A nanobody against the rice protein Os04g0348600

The surface covered by this nanobody on Os04g0348600, a protein from Oryza, consists of a patch of beta strands, helices on either side and some adjoining loops. The strands offer hydrophobic side chains and exposed backbone, while the helices are largely polar. All structures here were computed, and every effect described comes from a prediction of the interface, not a measurement.

Target sequence: MAQRVGHSADGVFVMIVDEDKSHANFARGMLSSLNFHVIVYSSPVNALVFLENNAQDVAVVLAAVDMKQLSGFQFLEAARVKRQDLQVISK

Starting nanobody: EVQLQASGGGLVQAGGSLRLSCAASGSDIDFEMMAWYRQSPGKERELVAKSVFGRTRYADSVKGRFTISNDAAKNTVDLQMNSLKPEDTAVYYCNALIDLENGGFVENENVWGQGTQVTVSS

Co-folded model of the target and the binder:
Amino acid sequence: MAQRVGHSADGVFVMIVDEDKSHANFARGMLSSLNFHVIVYSSPVNALVFLENNAQDVAVVLAAVDMKQLSGFQFLEAARVKRQDLQVISK
Amino acid sequence: EVQLQASGGGLVQAGGSLRLSCAASGSDIDFEMMAWYRQSPGKERELVAKSVFGRTRYADSVKGRFTISNDAAKNTVDLQMNSLKPEDTAVYYCNALIDLENGGFVENENVWGQGTQVTVSS
Repeated sequence: MAQRVGHSADGVFVMIVDEDKSHANFARGMLSSLNFHVIVYSSPVNALVFLENNAQDVAVVLAAVDMKQLSGFQFLEAARVKRQDLQVISK
Repeated sequence: EVQLQASGGGLVQAGGSLRLSCAASGSDIDFEMMAWYRQSPGKERELVAKSVFGRTRYADSVKGRFTISNDAAKNTVDLQMNSLKPEDTAVYYCNALIDLENGGFVENENVWGQGTQVTVSS
């Protein structure tokens, strides 16, 4: 029986945003083995594009702090514009 | 690169039905999230129907009239539109989230189809 984990009331996805593909792949594997629905973006800019129309489908975002395209802090700020109560966890 | 192709639009009288279909270009890619949007001239694009892992939701203006579905054998996302009204006139766009695999790494891509025109005459 699959269970959803996160703070968002109606979201389904756990979104991983991490330019380090090895770290992203490990996190995807671990969360998928726990029956979470995982989406993975290696580009924080592309993740923000996804959130523009789909933020309500995301329960939580796991975003790397040390990203070159957009820092984790910049990503958090931009993501909150799309949905103010979106849970974003830095790693 | 995966592209979506939407079809099934056309001219129909009010009260009629159409079925829109959206297919991936030549690749069997599993759809994990799929949606139909529409846009009328001078208006913003609006969500019509969305399915996320089998959970569906609809715009209030189309509830009870439209049904989103997936045909895994045809690799399509479909929108059955019944009891059409002139207000449903718009260009309809499909949108899906897909997996991309590159050298053992899987990430996601949000892809759009080209629009298909639906015109409902009174």

Numbering is sequential along each chain and follows no antibody scheme. In the starting model, the binder's CDR1 and CDR2 lay around target F13, F50 and D57, while CDR3 ran along the target strand bearing V40 and reached the helix bearing K21, N25 and R28. Each round edited the best design so far and was compared with it, and only improvements were carried forward.

Round 1 changed R to W at position 57 and F to W at position 105, and the variant was predicted to bind far more weakly. In CDR2, R57 had formed a salt bridge with target D57, and in CDR3, F105 had rested against target K21, A24, N25 and V40. The variant could not be placed with confidence, so either the lost charge or the added bulk could have been responsible.

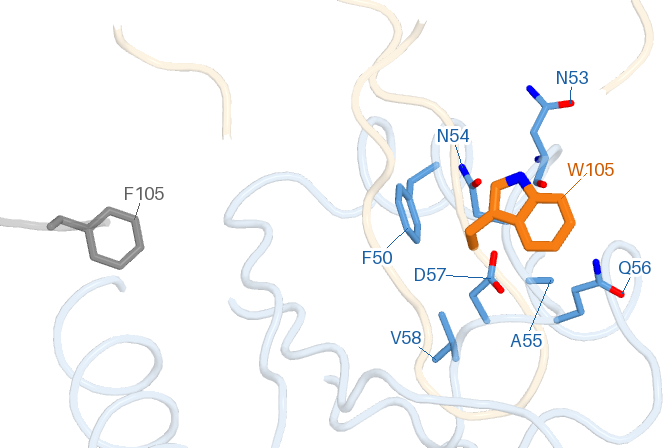
The F to W edit at 105 laid onto the earlier pose, with the old side chain gray, the new one orange and target residues, including F50, N54 and D57, blue. Dashes in these pictures mark polar contacts in a single prediction; the discussion ignores those that don't recur across predictions.

Round 2 combined M to T at position 33 with N to Y at position 110, giving a poorer predicted binder. M33 in CDR1 had spanned target F13, F50 and N54, whereas the shorter threonine reached only F13. Y110 in CDR3 kept the contact with target F50 and added hydrogen bonds to Y41 and N54. Those gains may not have repaid the loss of methionine's reach, though the edits were not separated.

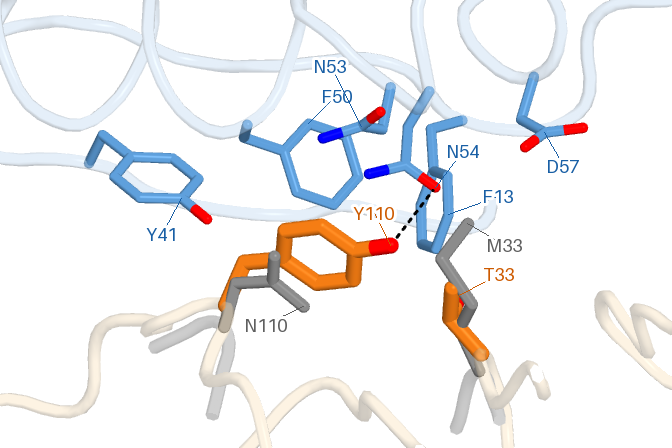
The edits at 33 and 110, with target F13, Y41, F50 and N54.

In round 3, D to L at position 99 was predicted to be beneficial and was kept. Both residues only grazed target R28, so direct contact explained little, but CDR3 shifted further along. Binder F105 exchanged target A24 and V40 for S22, the backbone hydrogen bond of V106 moved from target R28 to N25, and E107 gained a salt bridge with target K21. The leucine may have acted by changing how the loop sat.

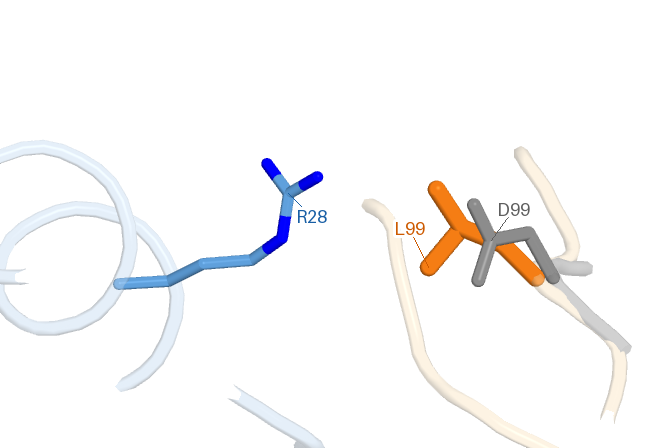
The D to L edit at 99 beside target R28.

Round 4 introduced F to Y at position 105 and N to T at position 108, and predicted binding became much weaker. Of the phenylalanine's partners, target K21, S22 and N25, the tyrosine retained only N25. N108 had packed against target I39 and hydrogen bonded to V40, partly backbone to backbone as in a beta sheet, while T108 merely brushed the surface. CDR3 seemed to have loosened at both helix and strand.

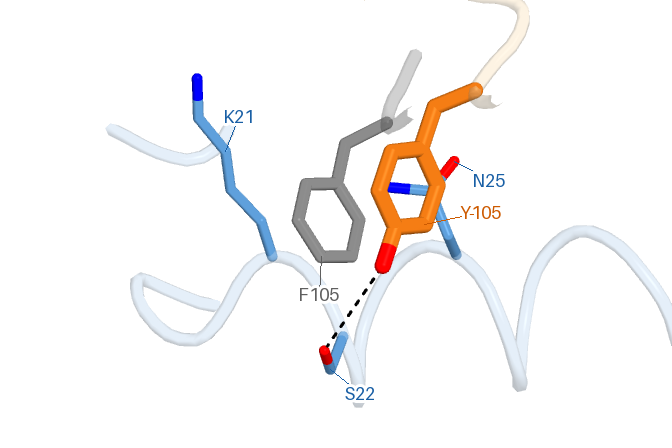
The F to Y edit at 105, with target K21, S22 and N25.

Round 5, with L to I at position 99 and V to L at position 106, produced a poorer predicted binder. I99 lost even the glancing contact with target R28. L106 no longer packed against R28 as valine had, and its backbone bonded to R28 instead of N25. The binder's contact with target S22 and salt bridge to K21 also went, suggesting that small changes of shape could undo the arrangement from round 3.

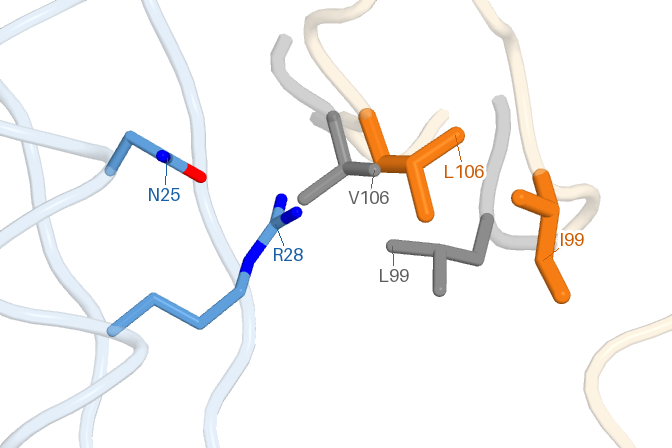
The edits at 99 and 106, with target N25 and R28.

In round 6, K to H at position 50 weakened predicted binding. This CDR2 lysine had hydrogen bonded to target N54 and the backbone of N53 while forming a salt bridge with D57. Histidine managed only a hydrogen bond to D57. Shorter and usually uncharged, it was probably a poor substitute for a flexible amine in this polar cluster.

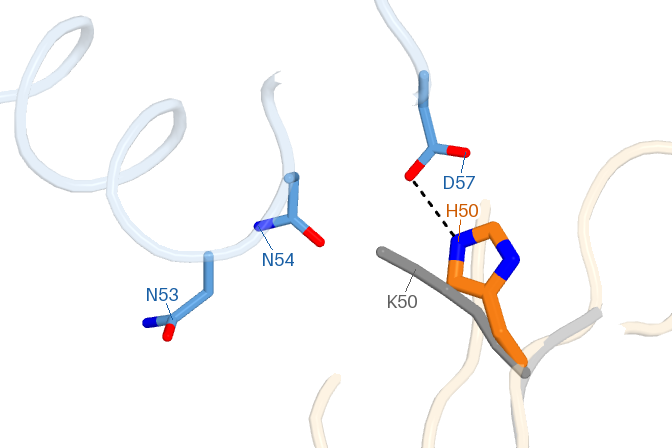
The K to H edit at 50, with target N53, N54 and D57.

Round 7 made N to T at position 108 alone, and the edit was predicted to be deleterious. The hydrogen bonds to target V40 and packing against I39 gave way to faint contact with V40 and Y41, and binder M33, L97 and V106 also lost contacts. Asparagine's amide can bond to an exposed strand edge in a way that threonine apparently could not. The loss was smaller than in round 4, implying that Y105 had added to the damage there.

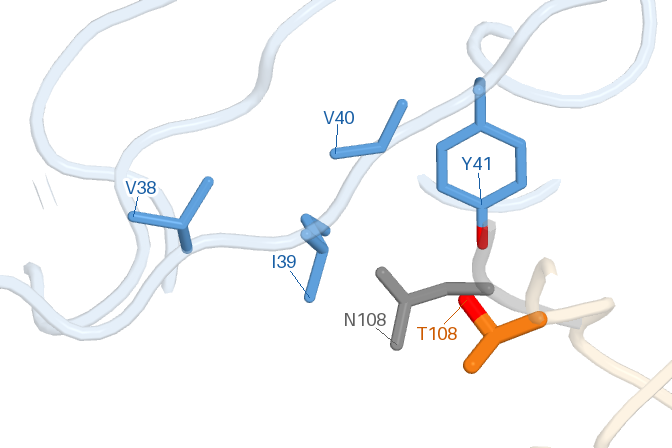
The N to T edit at 108, with the target strand from V38 to Y41.

Round 8 paired E to F at position 109 with N to Q at position 110, and the result was predicted to bind more weakly. Little changed locally, as residue 109 still skimmed target Y41 and residue 110 still lay against target F50. Earlier in CDR3, however, the links to target S22 and the hydrogen bond to N25 were lost, along with the K21 salt bridge, so the cost may have been indirect.

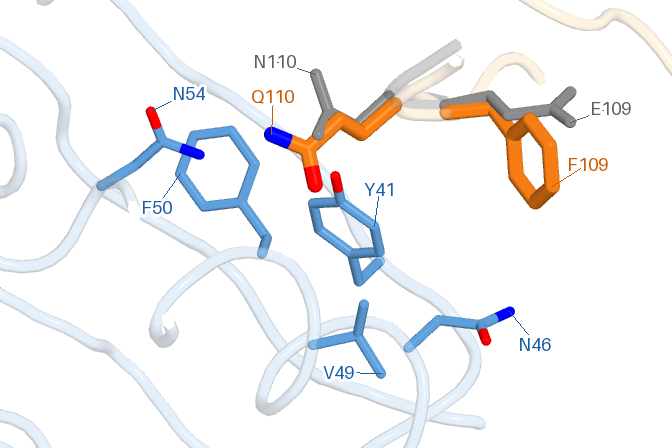
The edits at 109 and 110, with target Y41 and F50.

V to T at position 106, in round 9, made a poorer predicted binder. Threonine is close to valine in shape and still packed against target R28, but its backbone hydrogen bond moved from N25 to R28. Binder F105 left target S22, and E107 lost its salt bridge to K21. Matching valine's size was apparently not enough to hold the loop in place.

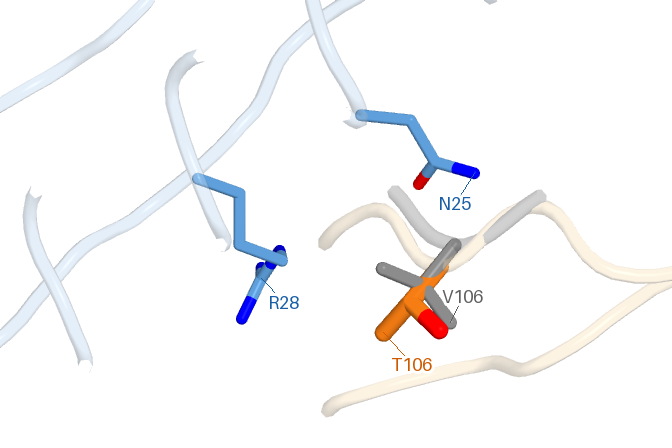
The V to T edit at 106, with target N25 and R28.

Round 10 changed K to V at position 50, which was predicted to be strongly deleterious. No reliable pose emerged. Valine has no polar group to offer target N53, N54 or D57, which would explain why it fared worse than histidine, a residue that could still hydrogen bond.

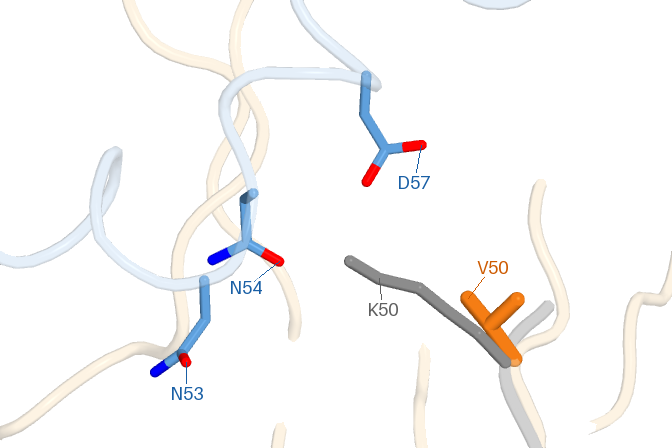
The K to V edit at 50 laid onto the earlier pose, with target N53, N54 and D57.

Round 11 brought R to M at position 55 and F to S at position 105, and the variant was a far poorer predicted binder. R55 in CDR2 had only grazed target D10 and V12, and methionine made no consistent contact. S105 touched target K21 but not S22 or N25, and binder E107 came away from target V40. Loss of the aromatic ring seemed the likelier cause, given how little R55 had been doing.

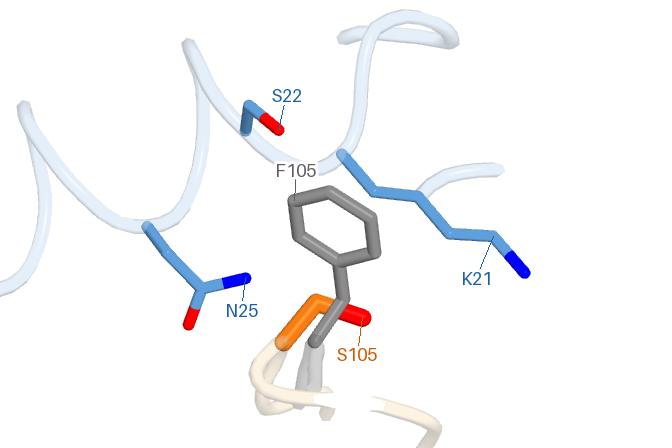
The F to S edit at 105, with target K21, S22 and N25.

With T to L at position 56 and R to K at position 57, the round 12 design was predicted to bind more tightly and became the best design so far. Neither residue at 56 made steady contact with the target. K57 preserved the salt bridge to target D57 and gave up the arginine's packing against Q56. A positive charge seemed sufficient there, but the contacts did not explain the gain or show which edit supplied it.

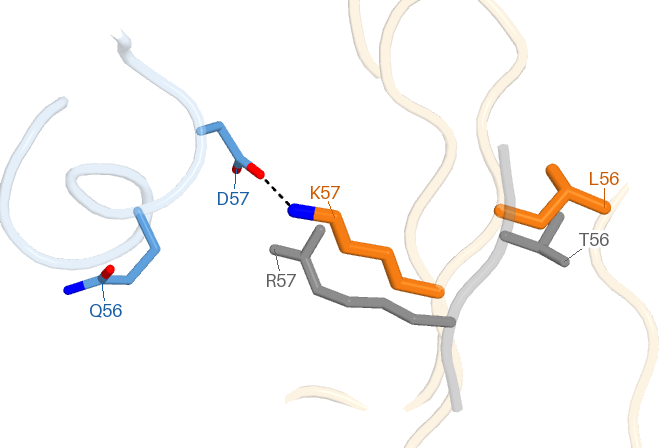
The edits at 56 and 57, with target Q56 and D57.

Round 13 tried R to S at position 55 with E to L at position 101, a pair predicted to be neutral. R55, by then resting on target D10, gave way to a serine that only brushed D10 and G11. Position 101 in CDR3 stayed clear of the target. Binder E32 and F53 gained packing around target G11 to F13 while N108 lost Y41, changes that may have offset each other.

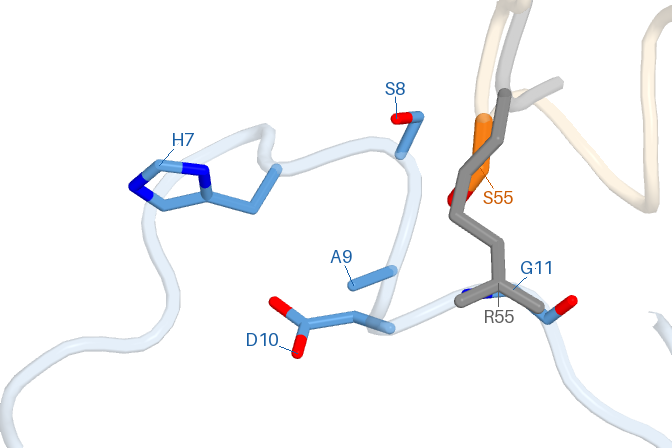
The R to S edit at 55, with the target loop around D10 and G11.

In round 14, F to K at position 53 and E to L at position 101 together weakened predicted binding. F53 in CDR2 had lain against target F13 and H37. Lysine reached both, and V12 too, but CDR3 lost its S22 contact and K21 salt bridge. L101 again made no steady contact and had been tolerated in round 13, so suspicion fell on putting a charged chain against these target rings.

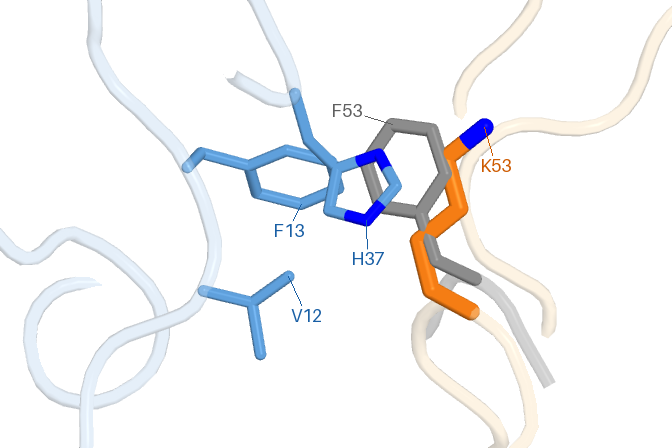
The F to K edit at 53, with target V12, F13 and H37.

Round 15 changed E to D at position 32 and F to L at position 53, yielding a poorer predicted binder. In CDR1, E32 had grazed target V38, whereas D32 packed against F13. L53 kept target F13 and H37 and added G11 and V12, but CDR3 lost contacts with target I39, S22 and N25. Broader local contact was again no advantage, consistent with a preference for an aromatic ring at 53, though D32 may have contributed.

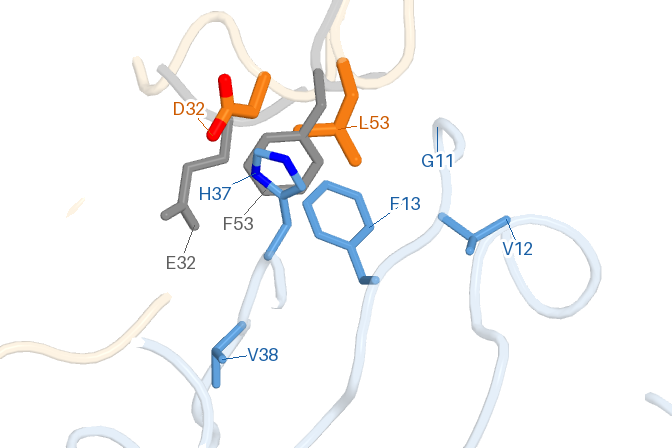
The edits at 32 and 53, with target G11, V12, F13, H37 and V38.

Round 16 combined F to T at position 105 with E to N at position 107 and was predicted to be highly deleterious. Besides its salt bridge to target K21, E107 had packed against V40 and hydrogen bonded to the side chain and backbone of S42. With both that carboxylate and the ring at 105 removed, the complex could not be modelled confidently, and the blame could not be divided.

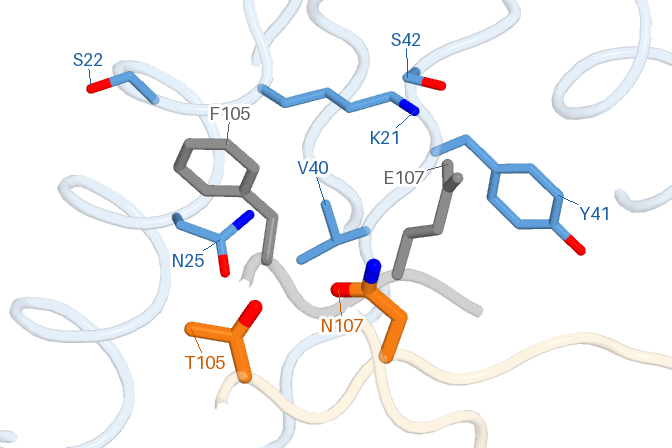
The edits at 105 and 107 laid onto the earlier pose, with target K21, S22, N25, V40 and S42.

Round 17 made R to S at position 55 alone, leaving predicted binding essentially unchanged. The arginine's packing against target D10 disappeared, and serine made no lasting contact. Despite their opposite charges, the arginine and aspartate had formed no salt bridge, which may be why the contact was dispensable.

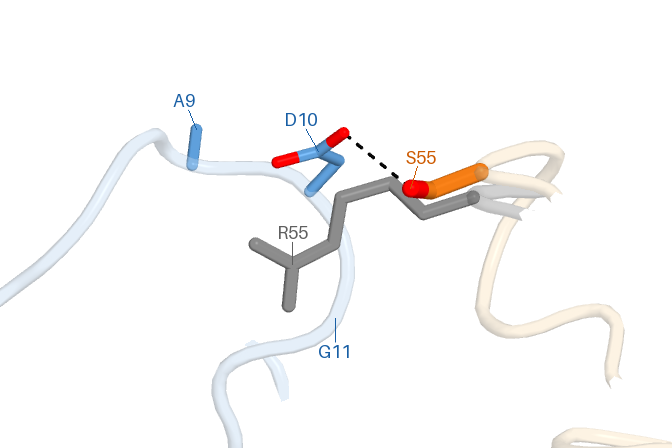
The R to S edit at 55, with target A9, D10 and G11.

In round 18, V to Q at position 106 gave a design predicted to bind more weakly. Glutamine packed against target R28 but lost the backbone hydrogen bond to N25, and the S22 contact and K21 salt bridge went too. The same losses had accompanied leucine and threonine, suggesting that a compact, nonpolar valine best supported this loop arrangement.

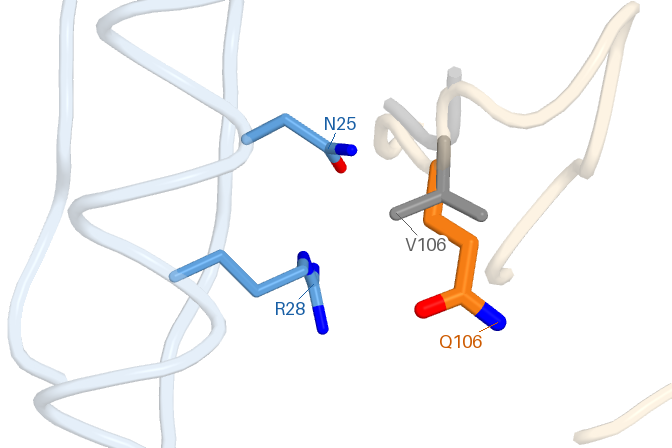
The V to Q edit at 106, with target N25 and R28.

Round 19 joined M to T at position 34 with R to S at position 55, and the design was predicted to bind more tightly and was kept. Position 34 in CDR1 made no steady target contact before or after, and S55 lay against target D10 as arginine had. Binder F53 gained packing with target I39, and L97 with Y41. Since S55 alone had been neutral, T34 or the combination probably helped, perhaps by adjusting how the loops were supported.

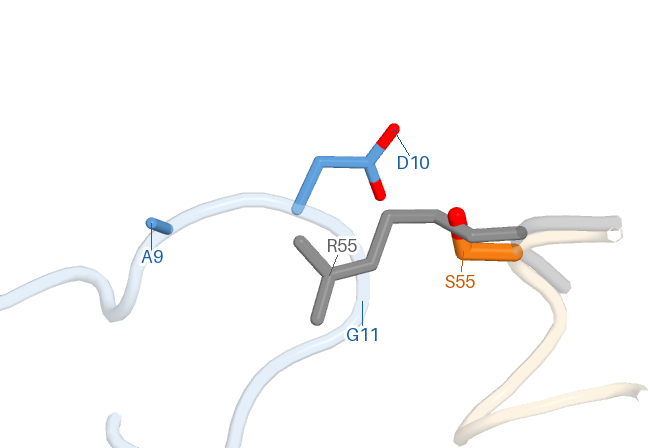
The R to S edit at 55 beside target A9, D10 and G11.

The round 19 design was the best overall, a far better predicted binder than the start, with a confidently modelled interface. It carried T34, S55, L56, K57 and L99.

Final nanobody: EVQLQASGGGLVQAGGSLRLSCAASGSDIDFEMTAWYRQSPGKERELVAKSVFGSLKYADSVKGRFTISNDAAKNTVDLQMNSLKPEDTAVYYCNALILLENGGFVENENVWGQGTQVTVSS

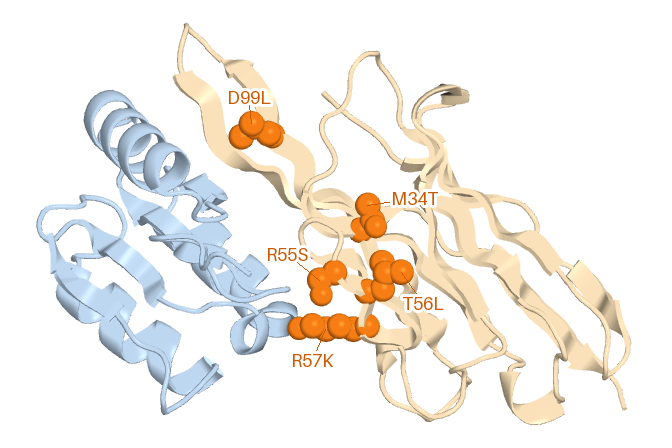
The final complex, with the target pale blue, the binder pale orange and side chains that differ from the start as orange spheres.

For this target, the predictions favor positive charge facing its D57, with lysine at binder position 50 also bonding to target N53 and N54, and lysine or arginine at binder position 57. They favor hydrophobic cover for target F13, I39, Y41 and F50, supplied by binder M33, V52, F53 and L97, although those choices were tested only in pairs or not at all. In CDR3 they favor phenylalanine at 105 against the target helix, valine at 106 beside target N25 and R28, an acid at 107 between target K21 and S42, and asparagine at 108 bonding to the backbone of target V40. They argue against removing the charge at 50, replacing residues from 105 to 108 even with close relatives, or assuming that extra contacts will help. The room for improvement lay mostly at the margins of the interface, in edits that left these core residues intact.